Biochemist: The target is a bacterial monooxygenase: MHIQIINFHLKGVSEQDYGRLCDDLAPAFASVPGLLAKVWLANSAANAYGGVYTWRDRQDMENFTRTELFRGVATHPNLADITSTDFAVMEGPTRVTHGLLAVAA

The starting minibinder is: PSPAVRQLYRLLREARAGKVPEQELEGVIKLAAFALRPAEEAGGPKTEEEREDIRSMRRLIRLLRAVLRRMQ

The predicted pose of the binder on its target:
Amino acid sequence: MHIQIINFHLKGVSEQDYGRLCDDLAPAFASVPGLLAKVWLANSAANAYGGVYTWRDRQDMENFTRTELFRGVATHPNLADITSTDFAVMEGPTRVTHGLLAVAA
Amino acid sequence: PSPAVRQLYRLLREARAGKVPEQELEGVIKLAAFALRPAEEAGGPKTEEEREDIRSMRRLIRLLRAVLRRMQ
């Protein structure tokens, strides 16, 4: 498994409108090959938003970066200062703390 | 043309060639429409170049929606 954390700020749109966009986009993300789970993030006080992506493997994450969906997000005028950081899962301790129990196969 | 317009032209070509999955195409259309809303709601653009860009975006979104409908 491989974890990706994407963060950004909203620019020129309200949090409410962004929330409606997220609801509209969720089915497209649910169809991404190898995306096991996505947690959609909000911190309105900091104007900080994003997602935590749980990937089957690193290759599936890399394949996603070549999709039009990813390019649309990465170049979107209402999303500023986009960052992406990715990690392998430390499986032993993660299992002990049930870190991936919510991920459906 | 703007980077956004160029992206949509490329997407339209790819979608017509059958290279874009239905859910991906639908998502990108929603992203593009969302990007257009601030200019439409805020009273629109101030320059002729910006007006032309918005018209191009609207036309491309309509064409992409037509492609999506044929897939459904």

All structures and effects on binding here are computed predictions, not measurements.

The first design is Pro38→Ala, in the binder's second helix, where proline grazes target Gly12 and Asn78. Is it tolerated without loss of predicted affinity?

Structural biologist: Yes, and predicted affinity even improves. Alanine keeps those light contacts and brushes target Val13, while binder Gln7 gains a hydrogen bond to the backbone of target Glu68. Removing a proline probably steadies the helix. This design becomes the incumbent, the best so far, on which further swaps are made.

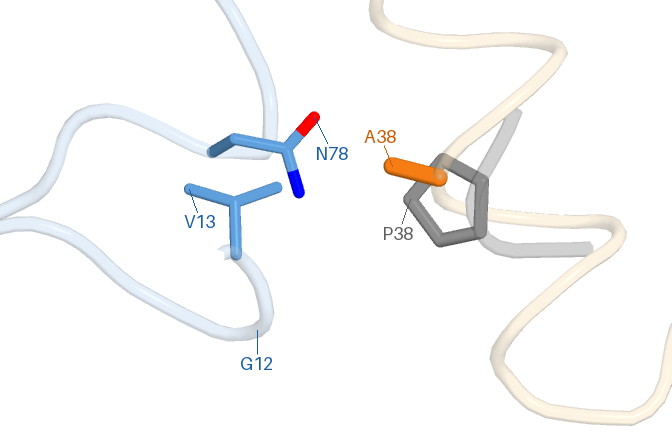
Pro38→Ala, with the old side chain gray, the new one orange, and target Gly12, Val13 and Asn78 blue. Only one of the repeated predictions is pictured each time, with dashes for its possible hydrogen bonds; the discussion ignores those that don't recur across predictions.

Biochemist: Binder Glu14, in the first helix, has no stable contact with the target. Does Glu14→Val leave predicted binding increased, decreased or unchanged?

Structural biologist: Increased. Valine lightly meets target Glu68. Binder Val20 also reaches that glutamate and binder Phe34 picks up target Tyr18, though Gln7 loses its new hydrogen bond. Removing a negative charge near Glu68 may be what helps. The swap joins the incumbent.

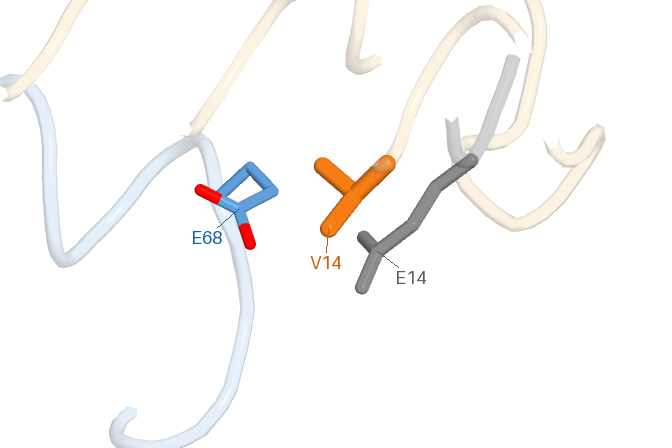
Glu14→Val beside target Glu68.

Biochemist: Binder Phe34, in the second helix, rests against target Val13, Asp17, Tyr18, Leu21 and His76. Does Phe34→Met hurt predicted binding?

Structural biologist: No, modelled binding is essentially unchanged. Methionine keeps only Val13 and Leu21. Binder Leu31 also reaches target Leu21, while binder Glu24 loses contacts with target Glu68 and Leu69. A flexible hydrophobic chain apparently fills enough of this patch. The incumbent keeps phenylalanine.

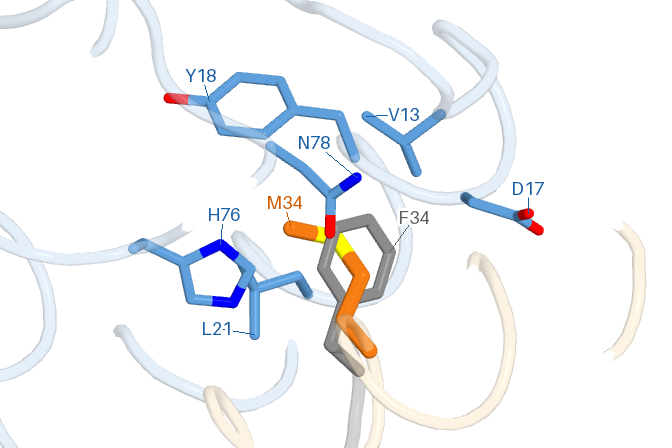
Phe34→Met among target Val13, Asp17, Tyr18, Leu21 and His76.

Biochemist: Is Phe34→Trp, in that same patch, tolerated without loss of predicted affinity?

Structural biologist: No, predicted affinity is lost. Tryptophan gives up target Asp17 but adds Asn78 and Leu79, and binder Gln7 gains contacts with target Glu68 and Arg71. The contacts don't explain the loss, though the larger ring may fit awkwardly.

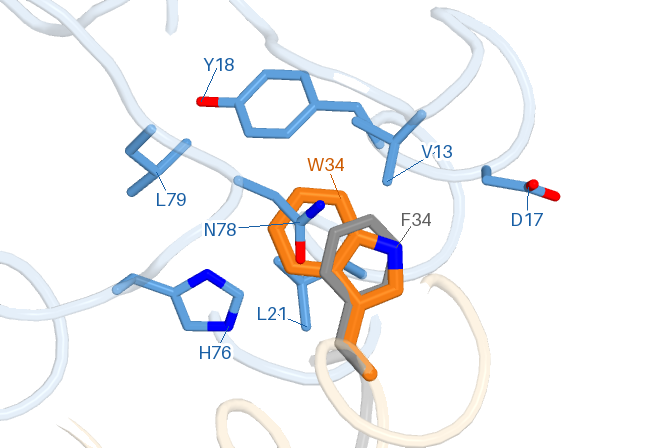
Phe34→Trp among target Val13, Tyr18, Leu21, His76, Asn78 and Leu79.

Biochemist: Binder Gln23, early in the second helix, lies against target Ser31. How would you classify Gln23→Ala?

Structural biologist: Predicted binding is unchanged. Alanine only skims target Ala28 and Ser31, and binder Glu24 loses a hydrogen bond to the backbone of target Leu69. The glutamine seems to contribute little, and the incumbent stands.

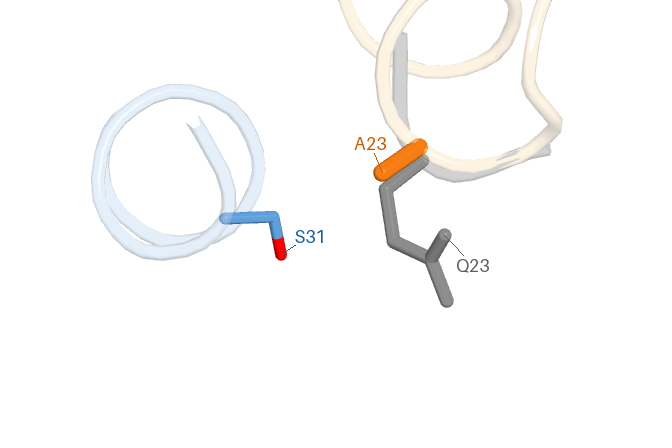
Gln23→Ala next to target Ser31.

Biochemist: Back to binder Phe34, in its patch around target Val13, Tyr18 and Leu21. Does Phe34→Ser hurt?

Structural biologist: Yes, it hurts predicted binding. Serine retains only Leu21. Small and polar, it probably leaves bare the hydrophobic surface that phenylalanine or methionine can cover.

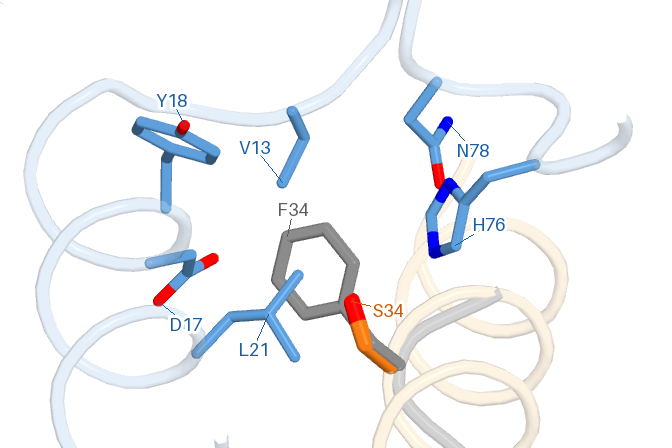
Phe34→Ser with target Val13, Asp17, Tyr18, Leu21 and His76.

Biochemist: Binder Leu11, in the first helix, leans on target Glu68. Is Leu11→Lys tolerated?

Structural biologist: No, predicted affinity falls sharply. Although a glutamate is nearby, lysine forms no lasting contact with the target, and the binder shifts position. Perhaps this spot is too enclosed for a long, charged chain, whose tip would have to shed water. Placing opposite charges close together doesn't guarantee a salt bridge.

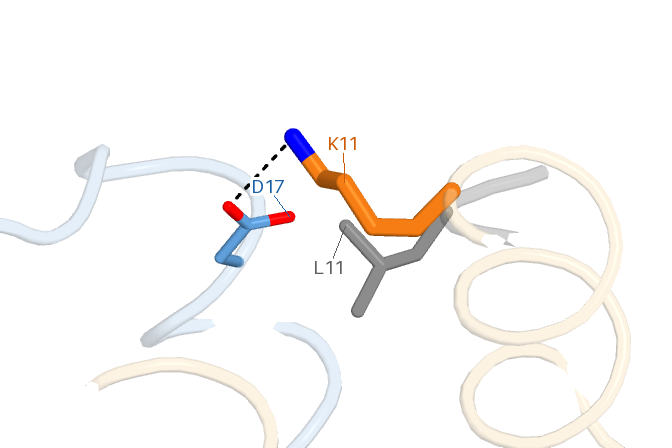
Leu11→Lys with target Asp17, the earlier binder superimposed on the variant's pose.

Biochemist: Then classify Leu11→Ala, replacing the same leucine against target Glu68.

Structural biologist: Predicted binding is increased. Alanine still touches Glu68, and binder Gln7 now hydrogen-bonds to that glutamate and lies against target Arg71 and Thr75. Binder Val20 and Glu24 lose their packing against Glu68. A smaller residue may let the first helix settle more snugly, which would also fit the lysine result. This is the new incumbent.

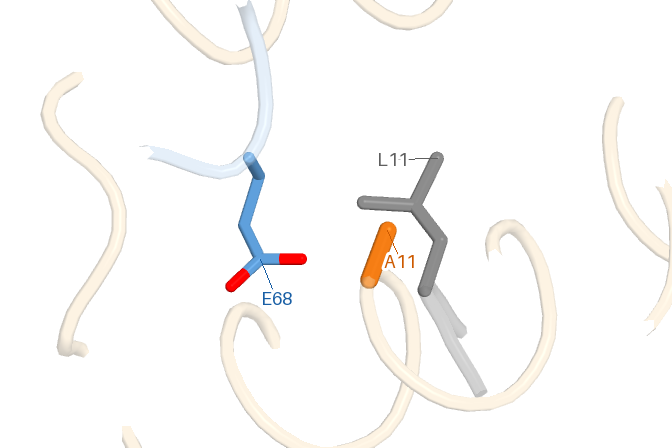
Leu11→Ala beside target Glu68.

Biochemist: So binder Gln7 now meets target Glu68, Arg71 and Thr75. Does Gln7→His hurt?

Structural biologist: No, computed binding is essentially unchanged. Histidine keeps those partners, adds target Gly72 and also hydrogen-bonds to the Glu68 backbone, while binder Val14 loses its contact with Glu68. Either polar side chain seems able to do the job. Glutamine stays.

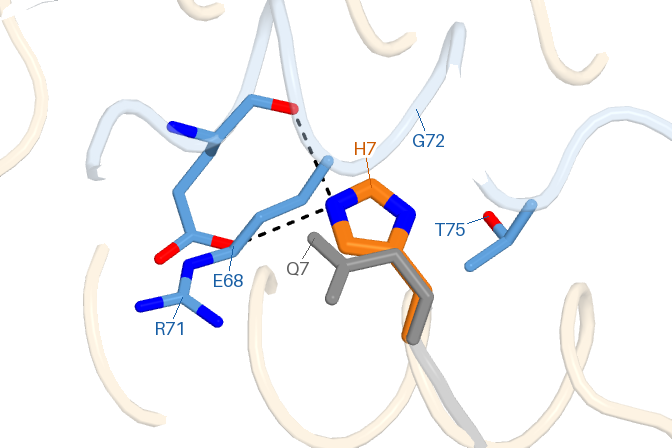
Gln7→His with target Glu68, Arg71, Gly72 and Thr75.

Biochemist: Binder Gln23 still touches target Ser31. Is Gln23→Ala tolerated now that the incumbent carries Ala11?

Structural biologist: Yes, with predicted affinity unchanged. Alanine again makes only glancing contact with target Ala28 and Ser31, so the glutamine looks dispensable in both backgrounds. The swap isn't carried forward.

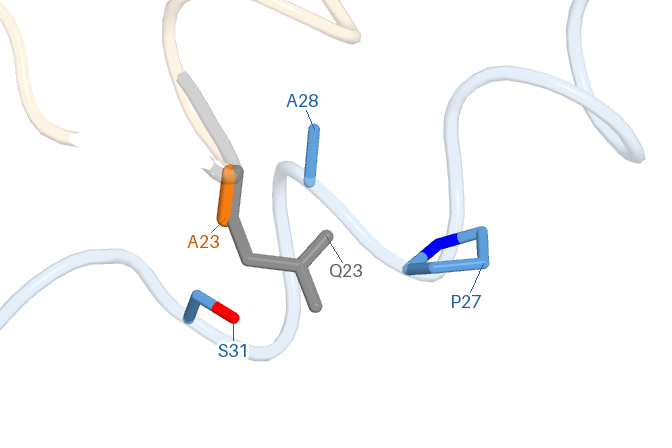
Gln23→Ala near target Pro27, Ala28 and Ser31.

Biochemist: Binder Lys30, in the second helix, lies along target Asp24 and hydrogen-bonds to its backbone. How do you classify Lys30→Met?

Structural biologist: Unchanged, in the prediction. Methionine loses the hydrogen bond but stays against Asp24 and reaches target Leu25. The added hydrophobic contact may offset the lost polar one. The incumbent keeps lysine.

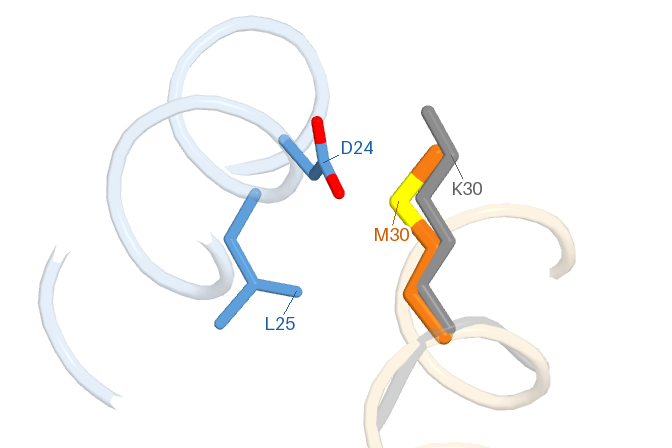
Lys30→Met alongside target Asp24 and Leu25.

Biochemist: Does Phe34→Lys hurt? The binder's ring there touches target Asp17 as well as Val13, Tyr18, Leu21 and His76.

Structural biologist: Yes, it hurts predicted binding badly. The binder can't be placed reliably on the target, so there are no trustworthy new contacts to describe. The likely cost is burying a charge in a largely hydrophobic patch, which Asp17 apparently can't repay.

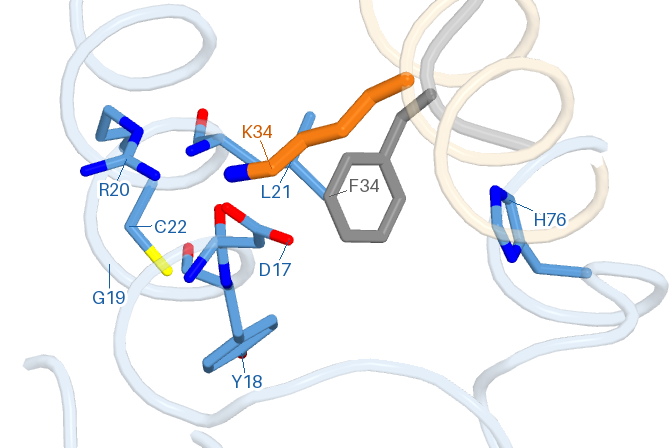
Phe34→Lys overlaid on the earlier design's pose, with target Asp17, Tyr18, Arg20, Leu21 and His76.

Biochemist: Binder Ala4, near the start of the first helix, just reaches target Thr75 and Pro77. Is Ala4→Thr tolerated?

Structural biologist: Yes, with expected affinity unchanged. Threonine hydrogen-bonds to the Thr75 backbone and sits against Pro77. At the edge of an interface, such a bond may merely replace one with water. Alanine stays.

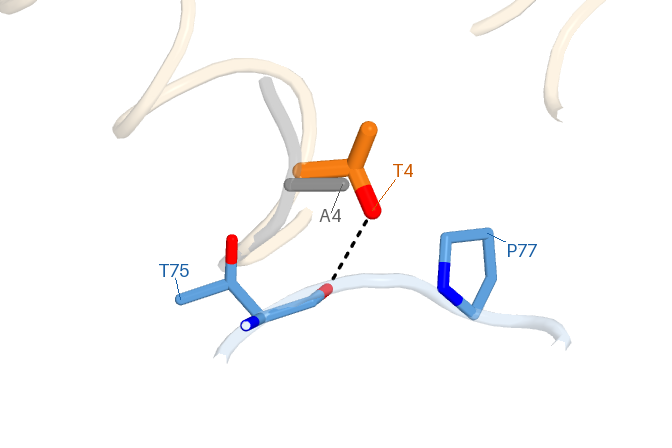
Ala4→Thr beside target Thr75 and Pro77.

Biochemist: Binder Gly27, in the second helix, has faint contacts with target Leu25, Ala28 and Leu69. Does Gly27→Tyr increase predicted binding, decrease it or leave it unchanged?

Structural biologist: Predicted binding is decreased. Tyrosine presses against Leu25 and Ala28, and binder Val20, Glu24 and Leu31 gain contacts. But binder Arg10 and Ala11 lose their packing against target Glu68, and binder Gln23 leaves target Ser31. The bulky ring may act as a wedge where the helices approach closely.

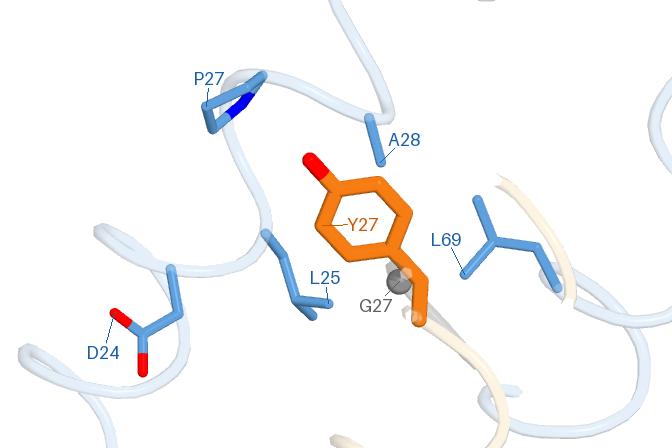
Gly27→Tyr among target Asp24, Leu25, Pro27, Ala28 and Leu69.

Biochemist: Does Gln23→Met hurt, at the binder's contact with target Ser31?

Structural biologist: No, modelled binding is about the same. Methionine keeps Ser31 and adds target Pro27, but this spot may be too peripheral for extra hydrophobic contact to matter. The incumbent stands.

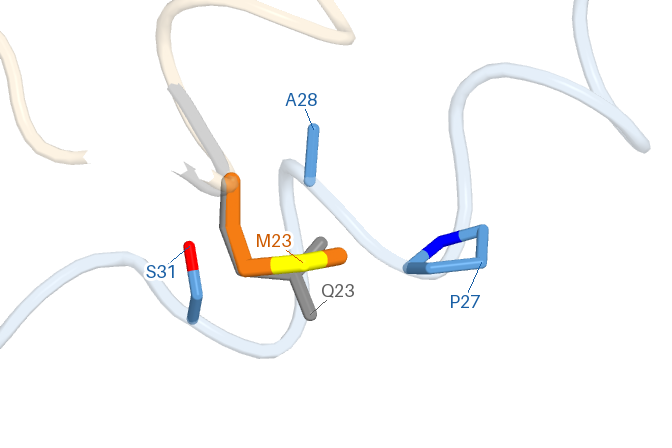
Gln23→Met with target Pro27, Ala28 and Ser31.

Biochemist: Is Lys30→His tolerated, replacing the binder lysine that hydrogen-bonds to target Asp24?

Structural biologist: Yes, predicted affinity holds level. Histidine touches Asp24 without the backbone hydrogen bond. Together with methionine, it suggests that neither that bond nor a fixed positive charge is essential. Lysine remains.

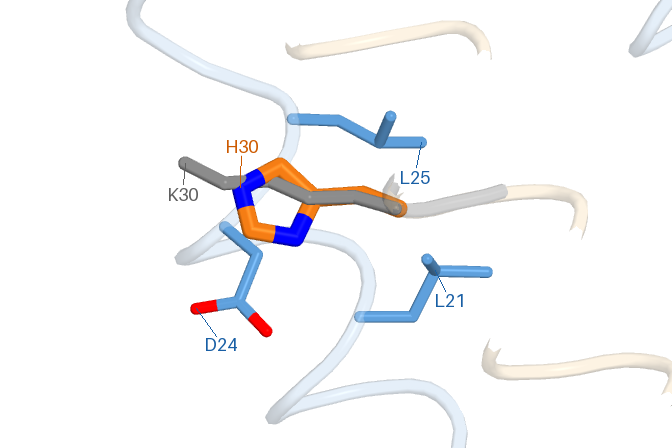
Lys30→His near target Leu21, Asp24 and Leu25.

Biochemist: Classify Gln23→Ser, again opposite target Ser31.

Structural biologist: Computed binding is unchanged, and so is the incumbent. Serine only brushes target Ala28 and Ser31. Size and polarity both seem to matter little here.

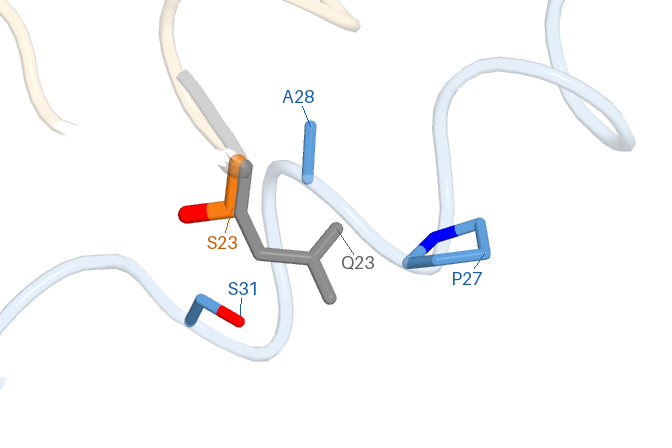
Gln23→Ser facing target Pro27, Ala28 and Ser31.

Biochemist: Does Ala4→Ser hurt, where the binder's alanine skims target Thr75 and Pro77?

Structural biologist: No, predicted binding is essentially unchanged. Serine makes the same slight contacts, its hydroxyl presumably left to water. The incumbent keeps alanine.

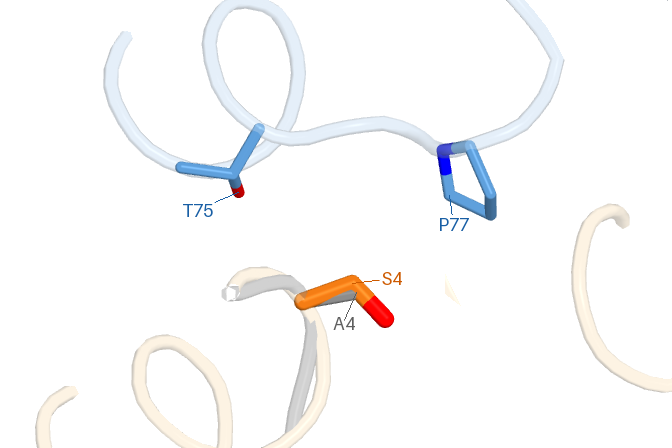
Ala4→Ser next to target Thr75 and Pro77.

Biochemist: Binder Leu31, in the second helix, nestles among target Leu25, Gly72, Val73 and His76, and its backbone hydrogen-bonds to His76. Is Leu31→Trp tolerated?

Structural biologist: No, predicted affinity drops. Tryptophan keeps the hydrogen bond and most of those partners, losing Gly72 while reaching target Leu21 and Leu79. The contacts alone don't account for the drop. The rigid ring may crowd a hollow that leucine already fits.

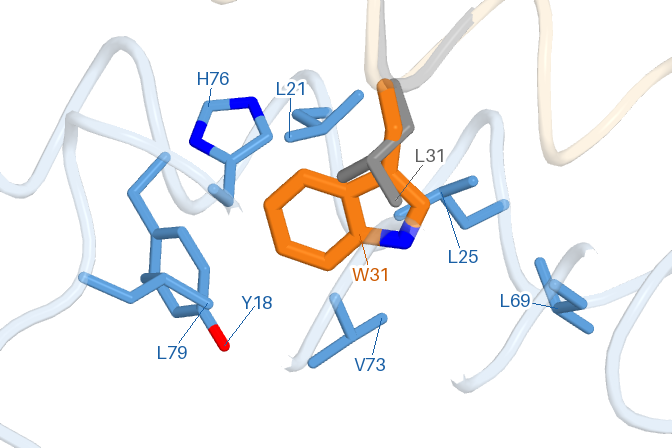
Leu31→Trp among target Leu21, Leu25, Val73, His76 and Leu79.

Biochemist: Which design comes out best overall?

Structural biologist: The incumbent carrying Leu11→Ala/Glu14→Val/Pro38→Ala, which is predicted to bind far better than the start. Its sequence is: PSPAVRQLYRALRVARAGKVPEQELEGVIKLAAFALRAAEEAGGPKTEEEREDIRSMRRLIRLLRAVLRRMQ

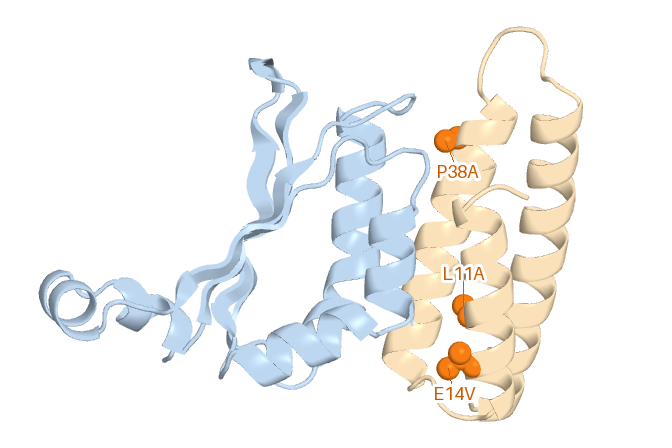
The whole final complex, with the target pale blue, the binder pale orange, and side chains that differ from the start as orange spheres.

Biochemist: What does this target want from a binder?

Structural biologist: The predictions favor well-sized hydrophobic side chains on the binder's second helix. Leucine suits position 31, against target Leu25, Val73 and His76, and phenylalanine or methionine suits 34, against target Val13 and Leu21. They disfavor tryptophan at either position, and serine or especially lysine at 34. Along that helix, glycine does better than tyrosine at 27, and alanine better than proline at 38.

On the first helix, they favor small, uncharged residues facing target Glu68: alanine at 11, where lysine is the one to avoid, and valine over glutamate at 14. Binder Arg10 forms a salt bridge with that target glutamate, though no swap tests its worth, and glutamine or histidine at 7 supplies a hydrogen bond. Binder positions 4, 23 and 30 accept every swap tried, with no predicted gain. Across the series, a good fit appears to count for more than added bulk or extra contacts.